# A minibinder against a polymerase/histidinol phosphatase domain protein

The target was a polymerase/histidinol phosphatase N-terminal domain-containing protein from Bacillota: MKYLIDTHTHTIASGHAYNTIDEMTRKAAQIGLPAIAFTEHTPKMPGSCGKLYFSNFKVLPREKFGVRRLFGCEANIMDYDGTLDMPDTLLEKMDIVIASFHIPCICPGTKEQNTQALVQVLENPLVDIIGHPDDSRYPVDFETVVRAAKQNNKFLELNNTSLKPDGPRSGARENDLCMLKLCMEHGVMITLGSDAHVEEDICNFSYAEELLKEVHFPDQLIANLDLDRFTALL

The starting design was a 74-residue minibinder: SELMKKKARNIKRLFAEAARRRKKAFSFFLKKMAEAEARGASEEEFEEITKQYKDKLIQIAQDLKEDIMIVLLD

The predicted pose of the binder on its target:
């Protein structure tokens, strides 16, 4: 397998995903995936787990079935000042922090408002990755976002689920092509996330790979290809 | 102990965050009330703005209580 980690997955703890941590880890082992990140929705996403879930990751083995595991969150952006629905006291316990726009959590704003929100989040030392910044409902100035990601040494996500034919985020293909070209120009690393909600979708990057091929995206800017480098930057 | 000192620091951080959130909520409330007055809003509209503010304060208090509990359980 080319990729060493899937950086964005959900379990039954997120409320609209359908496998346990153990099932997802076992599936990762079966497909030869060396590492998997568990990044549940945080509490403002309807049906997702509460804050206590994130406080007790210390009980979970960081390796099982030969698969390395990262335990973190997909934090909800709550306003245009970059507020998250997780306190710093929990975020600092996470192995990996994705921050994302979701419709139930923040009303789409103007391009300027959405861009400001992402810039504020990118400046947050406890956030590692901006999740799926590719939804046309939240227009953003990608030049500004990519420059902020470079300045703060943060990752931007290329999300495979956004790119599926019936995917949840309109305009994602055009937005992700724009983002990828700017990441190449400014030297910003991306993460590939499946956004898997079932075990069969773990490490499914097929639509993301089509875009990477189209723009000739350099392997050195794909975080998933060097696990030690990736984890050192979290 | 070092654990007690860490918990005390984190509780102070949580109170500081809640205070900042209350200040922001009050500023937003005053803005909404001023805008409503300027457009000649009904009593029902003023009552709704006030309810949204009170609901926000309740949420801030509930978040603080939960966050303190989690720190203490550590």

Let's begin with the site. On the binder's first helix, Asn10 rested on target Thr89, Arg13 paired with target Glu92, and Lys24 with target Asp79 and Asp81. On its second helix, Glu66, Asp67 and Ile70 gathered around target Lys51, while its terminal Asp74 paired with target Lys93.

All the complexes here were modelled, and the outcomes were predicted from them, not measured.

## Around target Lys51 and Glu92

The first mutant changed glutamine 59 to glutamate and aspartate 67 to proline, and was predicted to bind far more weakly than the start. Binder Gln59 had grazed target Lys44, while Asp67 had paired with target Lys51 and rested on Pro87. No reliable pose emerged. Proline removes that charge and disrupts helices, making it the likelier culprit.

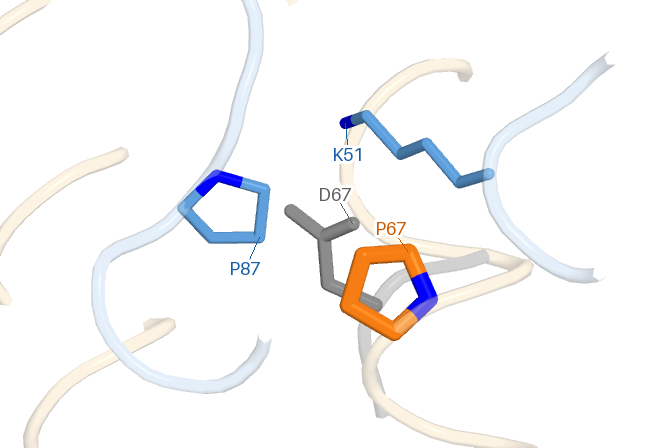
Aspartate 67 to proline, laid onto the earlier pose by target Lys51 and Pro87, with the old side chain gray, the new orange and target residues blue. Here and below, any dashes link polar atoms that lie close in one sampled model; a bond that most other predictions lack is treated as absent in the text.

Arginine 13 to lysine with aspartate 67 to glutamate was worth a look, because it impaired predicted binding. Both charges survived, yet the binder could not be placed confidently. The salt bridges to target Glu92 and Lys51 may have depended on side-chain geometry too.

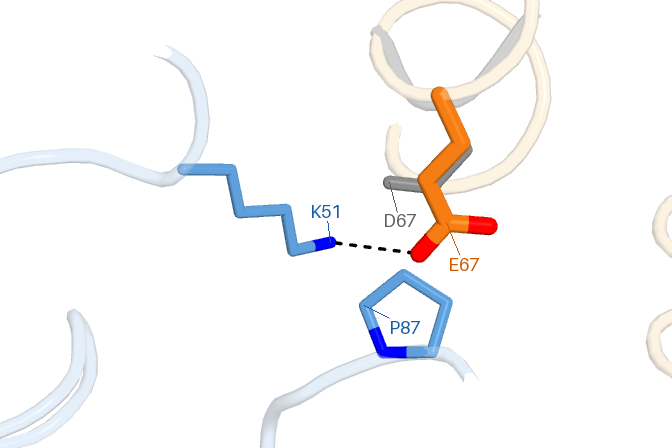
Aspartate 67 to glutamate, beside target Lys51 and Pro87.

In this binder, arginine 13 to methionine with glutamate 66 to asparagine reduced predicted binding. The pose became uncertain, perhaps because methionine could not pair with target Glu92, or asparagine fell short of target Lys51.

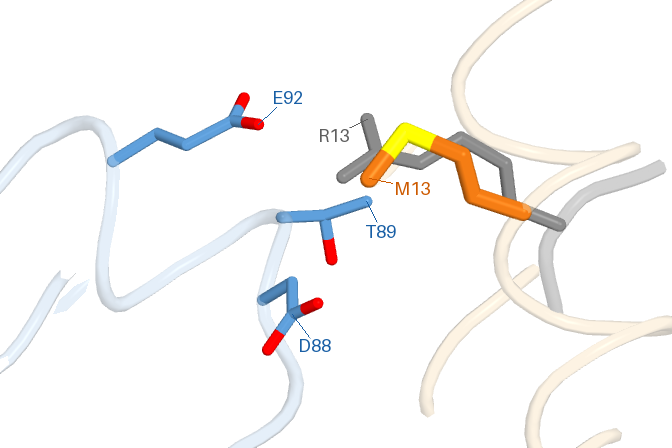
Arginine 13 to methionine, near target Asp88, Thr89 and Glu92.

## Target Leu52 and Thr89

When isoleucine 70 to glutamine and leucine 73 to tryptophan were introduced, the modelled complex was far weaker. Binder Ile70 had nestled against target Lys51 and Leu52, whereas Leu73 had no steady partner. No convincing pose remained; a polar amide probably suited that greasy spot poorly, though tryptophan's bulk could have contributed.

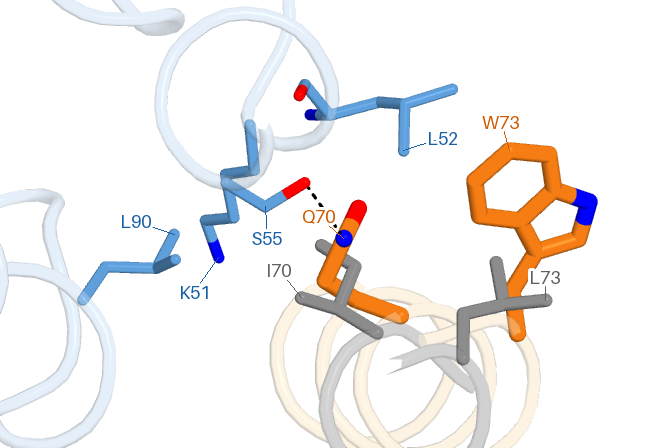
Isoleucine 70 to glutamine and leucine 73 to tryptophan, with target Lys51, Leu52, Ser55 and Leu90.

With asparagine 10 to aspartate and leucine 14 to valine, the predicted interaction was essentially undisturbed. Binder Asp10 still rested on target Thr89, despite the like charge of target Glu92 nearby. Binder Leu14 had brushed target Pro87 and Thr89; valine brushed only Thr89. The start remained the incumbent, our best design so far.

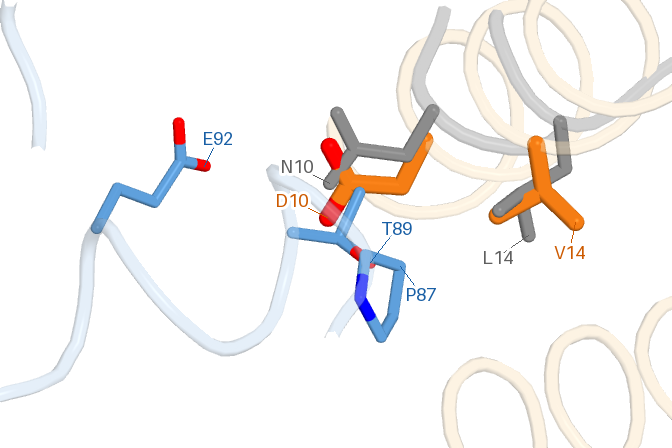
Asparagine 10 to aspartate and leucine 14 to valine, with target Pro87, Thr89 and Glu92.

A mutant combining asparagine 10 to leucine and isoleucine 70 to tyrosine was built from the incumbent, and was computed to be much the weaker binder. The original residues had lain against target Thr89, Lys51 and Leu52. No trustworthy pose followed, so crowding by tyrosine was only a guess.

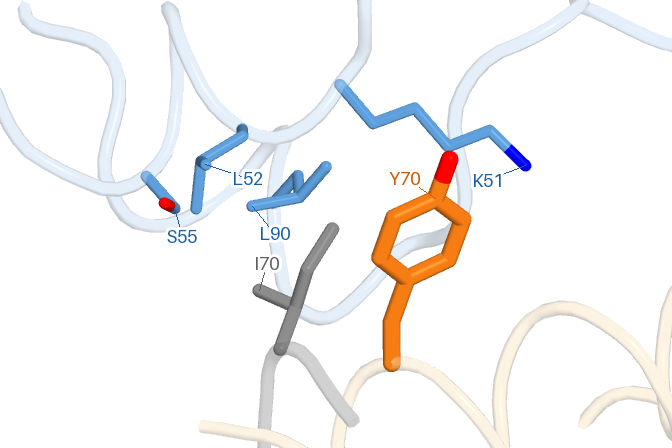
Isoleucine 70 to tyrosine, among target Lys51, Leu52, Ser55 and Leu90.

## The target's loops and the interface rim

Glutamate 17 to tyrosine with glutamine 59 to glutamate deserved a look, because it improved predicted binding. Binder Glu17 had lacked a steady partner, whereas tyrosine grazed target Thr83 and Leu84. Binder Glu59 turned a light touch on target Lys44 into a salt bridge. Either could have helped, and both were carried forward.

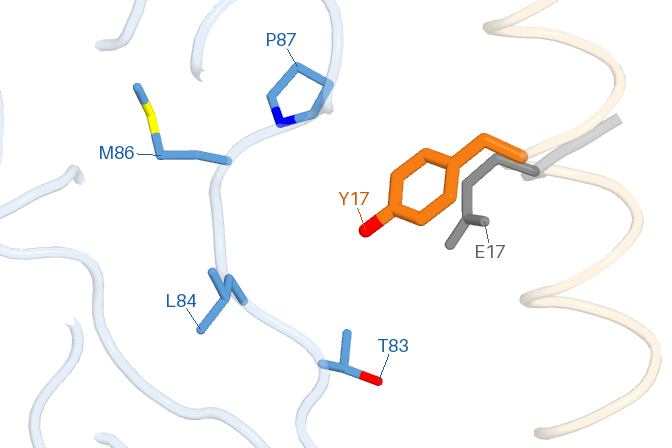
Glutamate 17 to tyrosine, beside target Thr83, Leu84, Met86 and Pro87.

In the new incumbent, leucine 3 to arginine with glutamine 52 to asparagine reduced computed binding. Neither binder position had touched the target steadily, but Arg3 now lay near target Lys58, suggesting repulsion between positive charges.

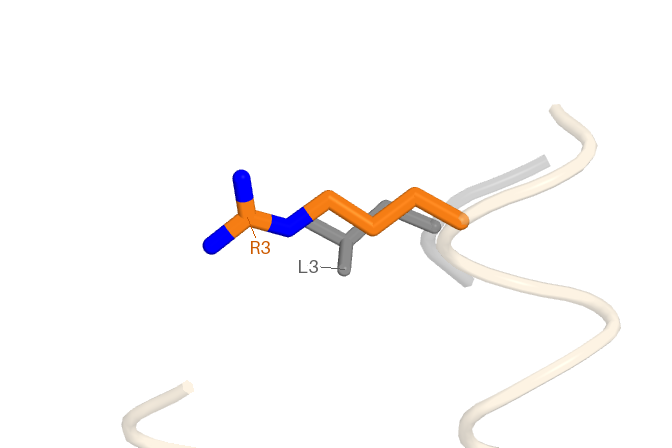
Leucine 3 to arginine, with no target residue close enough to draw.

When leucine 14 to serine and lysine 24 to arginine were introduced, the predicted complex was far weaker. Binder Leu14 had leaned on target Thr89, and Lys24 had bridged target Asp79 and Asp81. The mutant found no dependable pose, possibly through lost nonpolar packing or arginine's larger head.

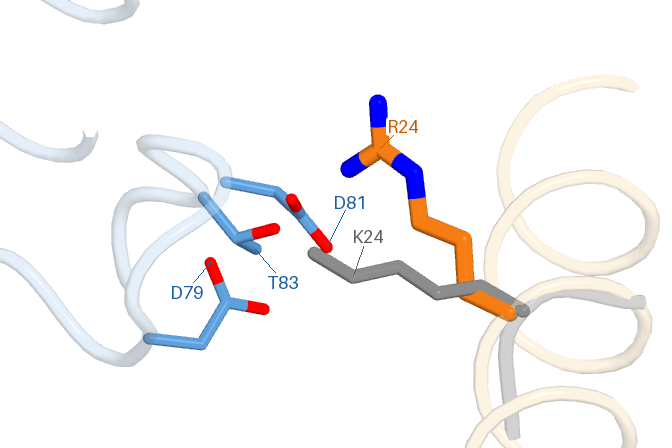
Lysine 24 to arginine, laid onto the earlier pose by target Asp79, Asp81 and Thr83.

Due to tyrosine 17 to isoleucine and glutamate 59 to tryptophan, the modelled interaction was severely undermined. The pose was unresolved, but tryptophan could not keep the salt bridge to target Lys44, and isoleucine lacked the ring and hydroxyl that had approached the target loop.

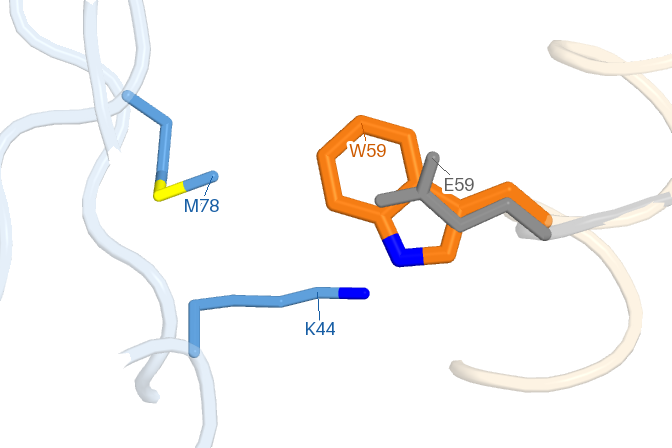
Glutamate 59 to tryptophan, near target Lys44 and Met78.

The mutant with glutamate 66 to aspartate and leucine 73 to valine was predicted to bind more weakly than the incumbent. Binder Asp66 lost glutamate's contact with target Lys51, while position 73 still skimmed target Leu52. Shorter reach was a plausible explanation.

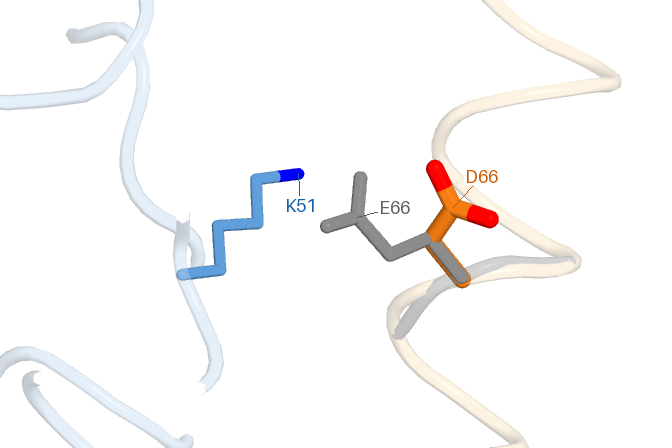
Glutamate 66 to aspartate, beside target Lys51.

Lysine 24 to serine with glutamine 52 to asparagine was instructive, because it improved predicted binding. Binder Ser24 traded salt bridges with target Asp79 and Asp81 for a hydrogen bond and close contact with Asp79; position 52 still had no steady partner. Elsewhere, binder Leu14 settled on target Pro87 and Tyr17 hydrogen-bonded to the target backbone at Leu84 and Met86, although binder Asp74 lost a bridge to target Lys58. The smaller serine may have let the helix sit closer. This mutant became the incumbent.

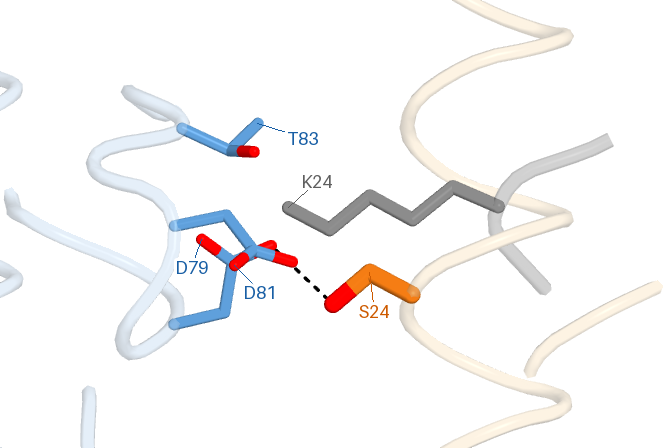
Lysine 24 to serine, with target Asp79, Asp81 and Thr83.

## From target Met86 to Lys93

In this binder, aspartate 67 to leucine with aspartate 74 to proline sharply reduced predicted binding. The bridges to target Lys51 and Lys93 vanished, and the binder took a different pose, with Leu67 against target Arg229 and Leu233 and its Pro74 unengaged. One or both acids had probably helped position it.

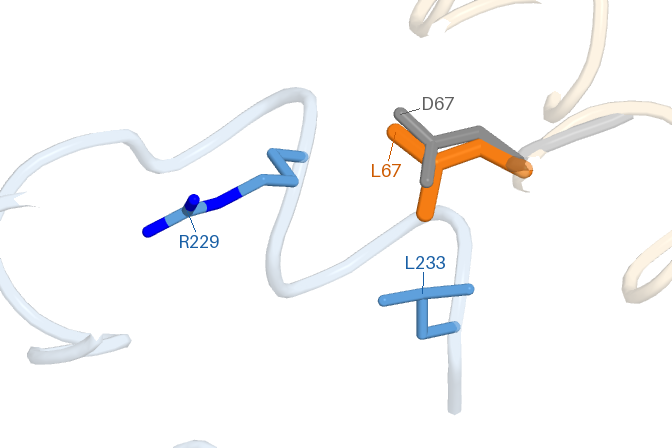
Aspartate 67 to leucine, with the old binder laid onto the new pose by target Arg229 and Leu233.

When asparagine 10 to arginine and arginine 20 to glutamine were introduced, the computed complex was far weaker. Binder Asn10 had sat on target Thr89, and Arg20 had scarcely reached target Thr83. No clear pose survived; a long cation may have fitted poorly beside Thr89.

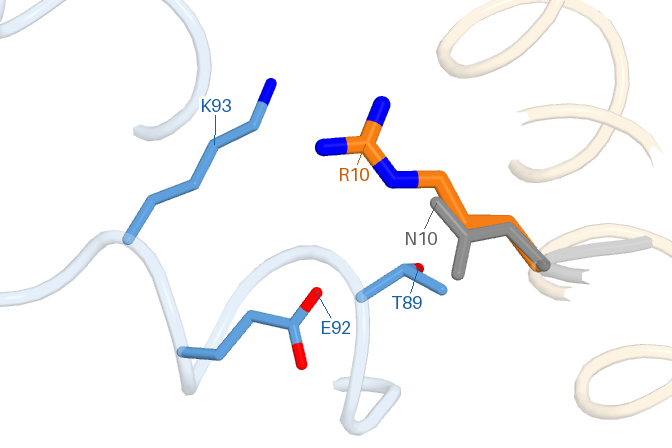
Asparagine 10 to arginine, laid onto the earlier pose by target Thr89, Glu92 and Lys93.

Due to arginine 13 to valine and lysine 31 to leucine, the predicted interaction was undermined. Binder Val13 merely brushed target Asp88 and Thr89, and position 31 still only grazed target Gln113. Losing the bridge to target Glu92 seemed the likelier cost.

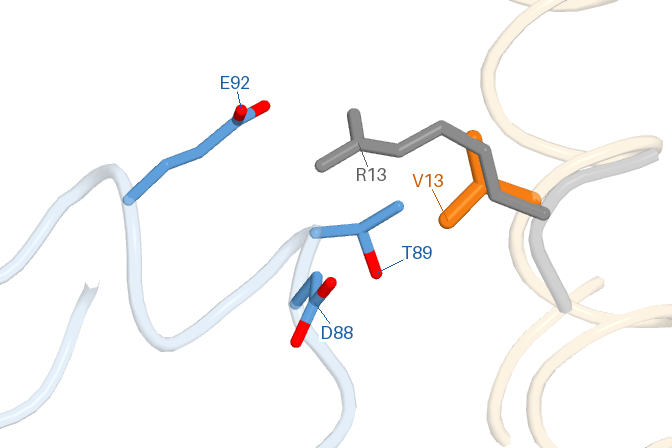
Arginine 13 to valine, near target Asp88, Thr89 and Glu92.

A mutant carrying tyrosine 17 to phenylalanine and aspartate 67 to serine was built from the incumbent, and was modelled as the weaker binder. Binder Phe17 still covered target Met86 and Pro87 but, lacking a hydroxyl, lost both backbone hydrogen bonds. Binder Ser67 gave up the bridge to target Lys51. New bridges from binder Asp63 and Glu66 to that lysine, and from Asp74 to target Lys58, apparently did not compensate.

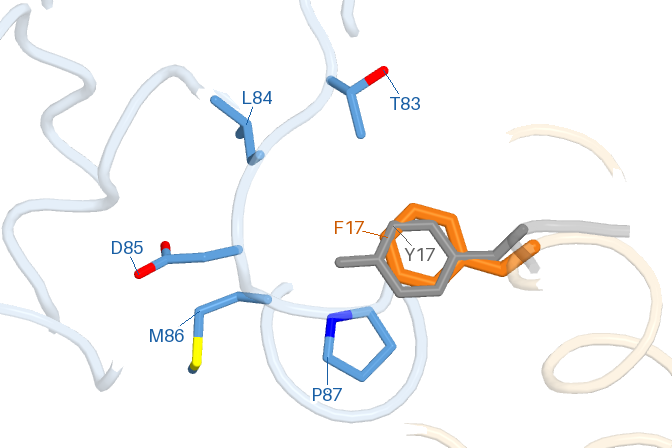
Tyrosine 17 to phenylalanine, along target Thr83 through Pro87.

## Target Gln113 and Thr83

Phenylalanine 26 to lysine with lysine 31 to glutamine merited attention, because it improved computed binding. Binder Gln31 replaced a glancing contact with a hydrogen bond to target Gln113, a natural pairing of amides. Position 26 made no steady contact either way, though an indirect contribution remained possible. Both changes were kept.

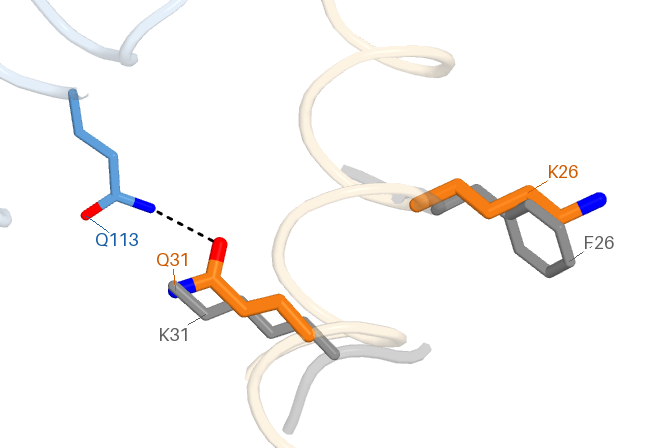
Lysine 31 to glutamine and phenylalanine 26 to lysine, with target Gln113.

In that incumbent, arginine 20 to lysine with arginine 21 to lysine did not appreciably alter predicted binding. Binder Lys20 gained faint contacts with target Asp81 and Thr83, while Lys21 kept target Thr83 but lost Met78. Neither change was retained.

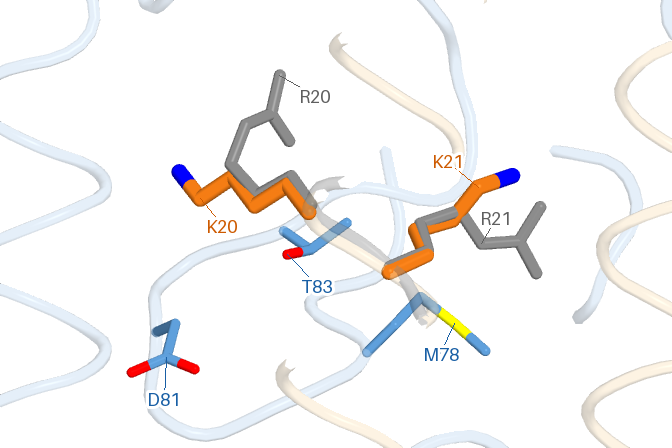
Arginines 20 and 21 to lysine, near target Met78, Asp81 and Thr83.

## The whole interface

The best design carried Tyr17, Ser24, Lys26, Gln31, Asn52 and Glu59, had a confidently modelled interface, and was predicted to bind far better than the start: SELMKKKARNIKRLFAYAARRRKSAKSFFLQKMAEAEARGASEEEFEEITKNYKDKLIEIAQDLKEDIMIVLLD

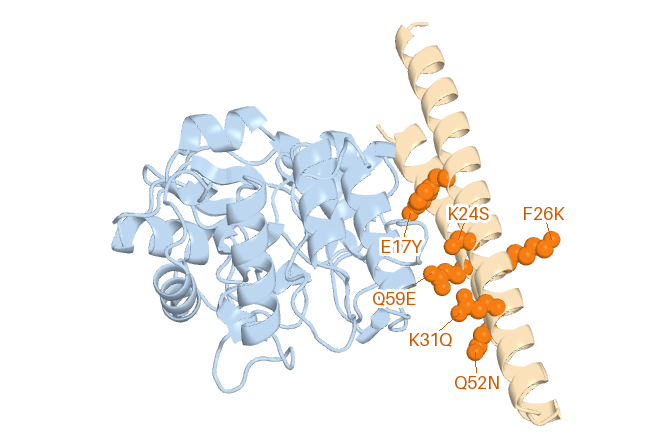
The final complex, target pale blue and binder pale orange, with side chains that differ from the start as orange spheres.

So what did this target want? Because changes came in pairs, each preference was an inference. On the binder's first helix, the predictions favored a compact residue at 10, arginine at 13 for target Glu92, and a nonpolar side chain at 14. They favored tyrosine at 17, offering the target loop both ring and hydroxyl, a small hydrogen-bonding serine at 24 for target Asp79 and Asp81, and glutamine at 31 for target Gln113. Binder Arg21 and Phe28 added packing, the latter on target Tyr80.

On the second helix and tail, they favored acids facing the target's lysines: Glu59 for Lys44, Glu66 and Asp67 for Lys51, and Asp74 for Lys93. Binder Ile70 supplied aliphatic packing. They argued against proline within the helix, bulky replacements at 10, 59 or 70, and giving up the salt bridges at 13 and 67.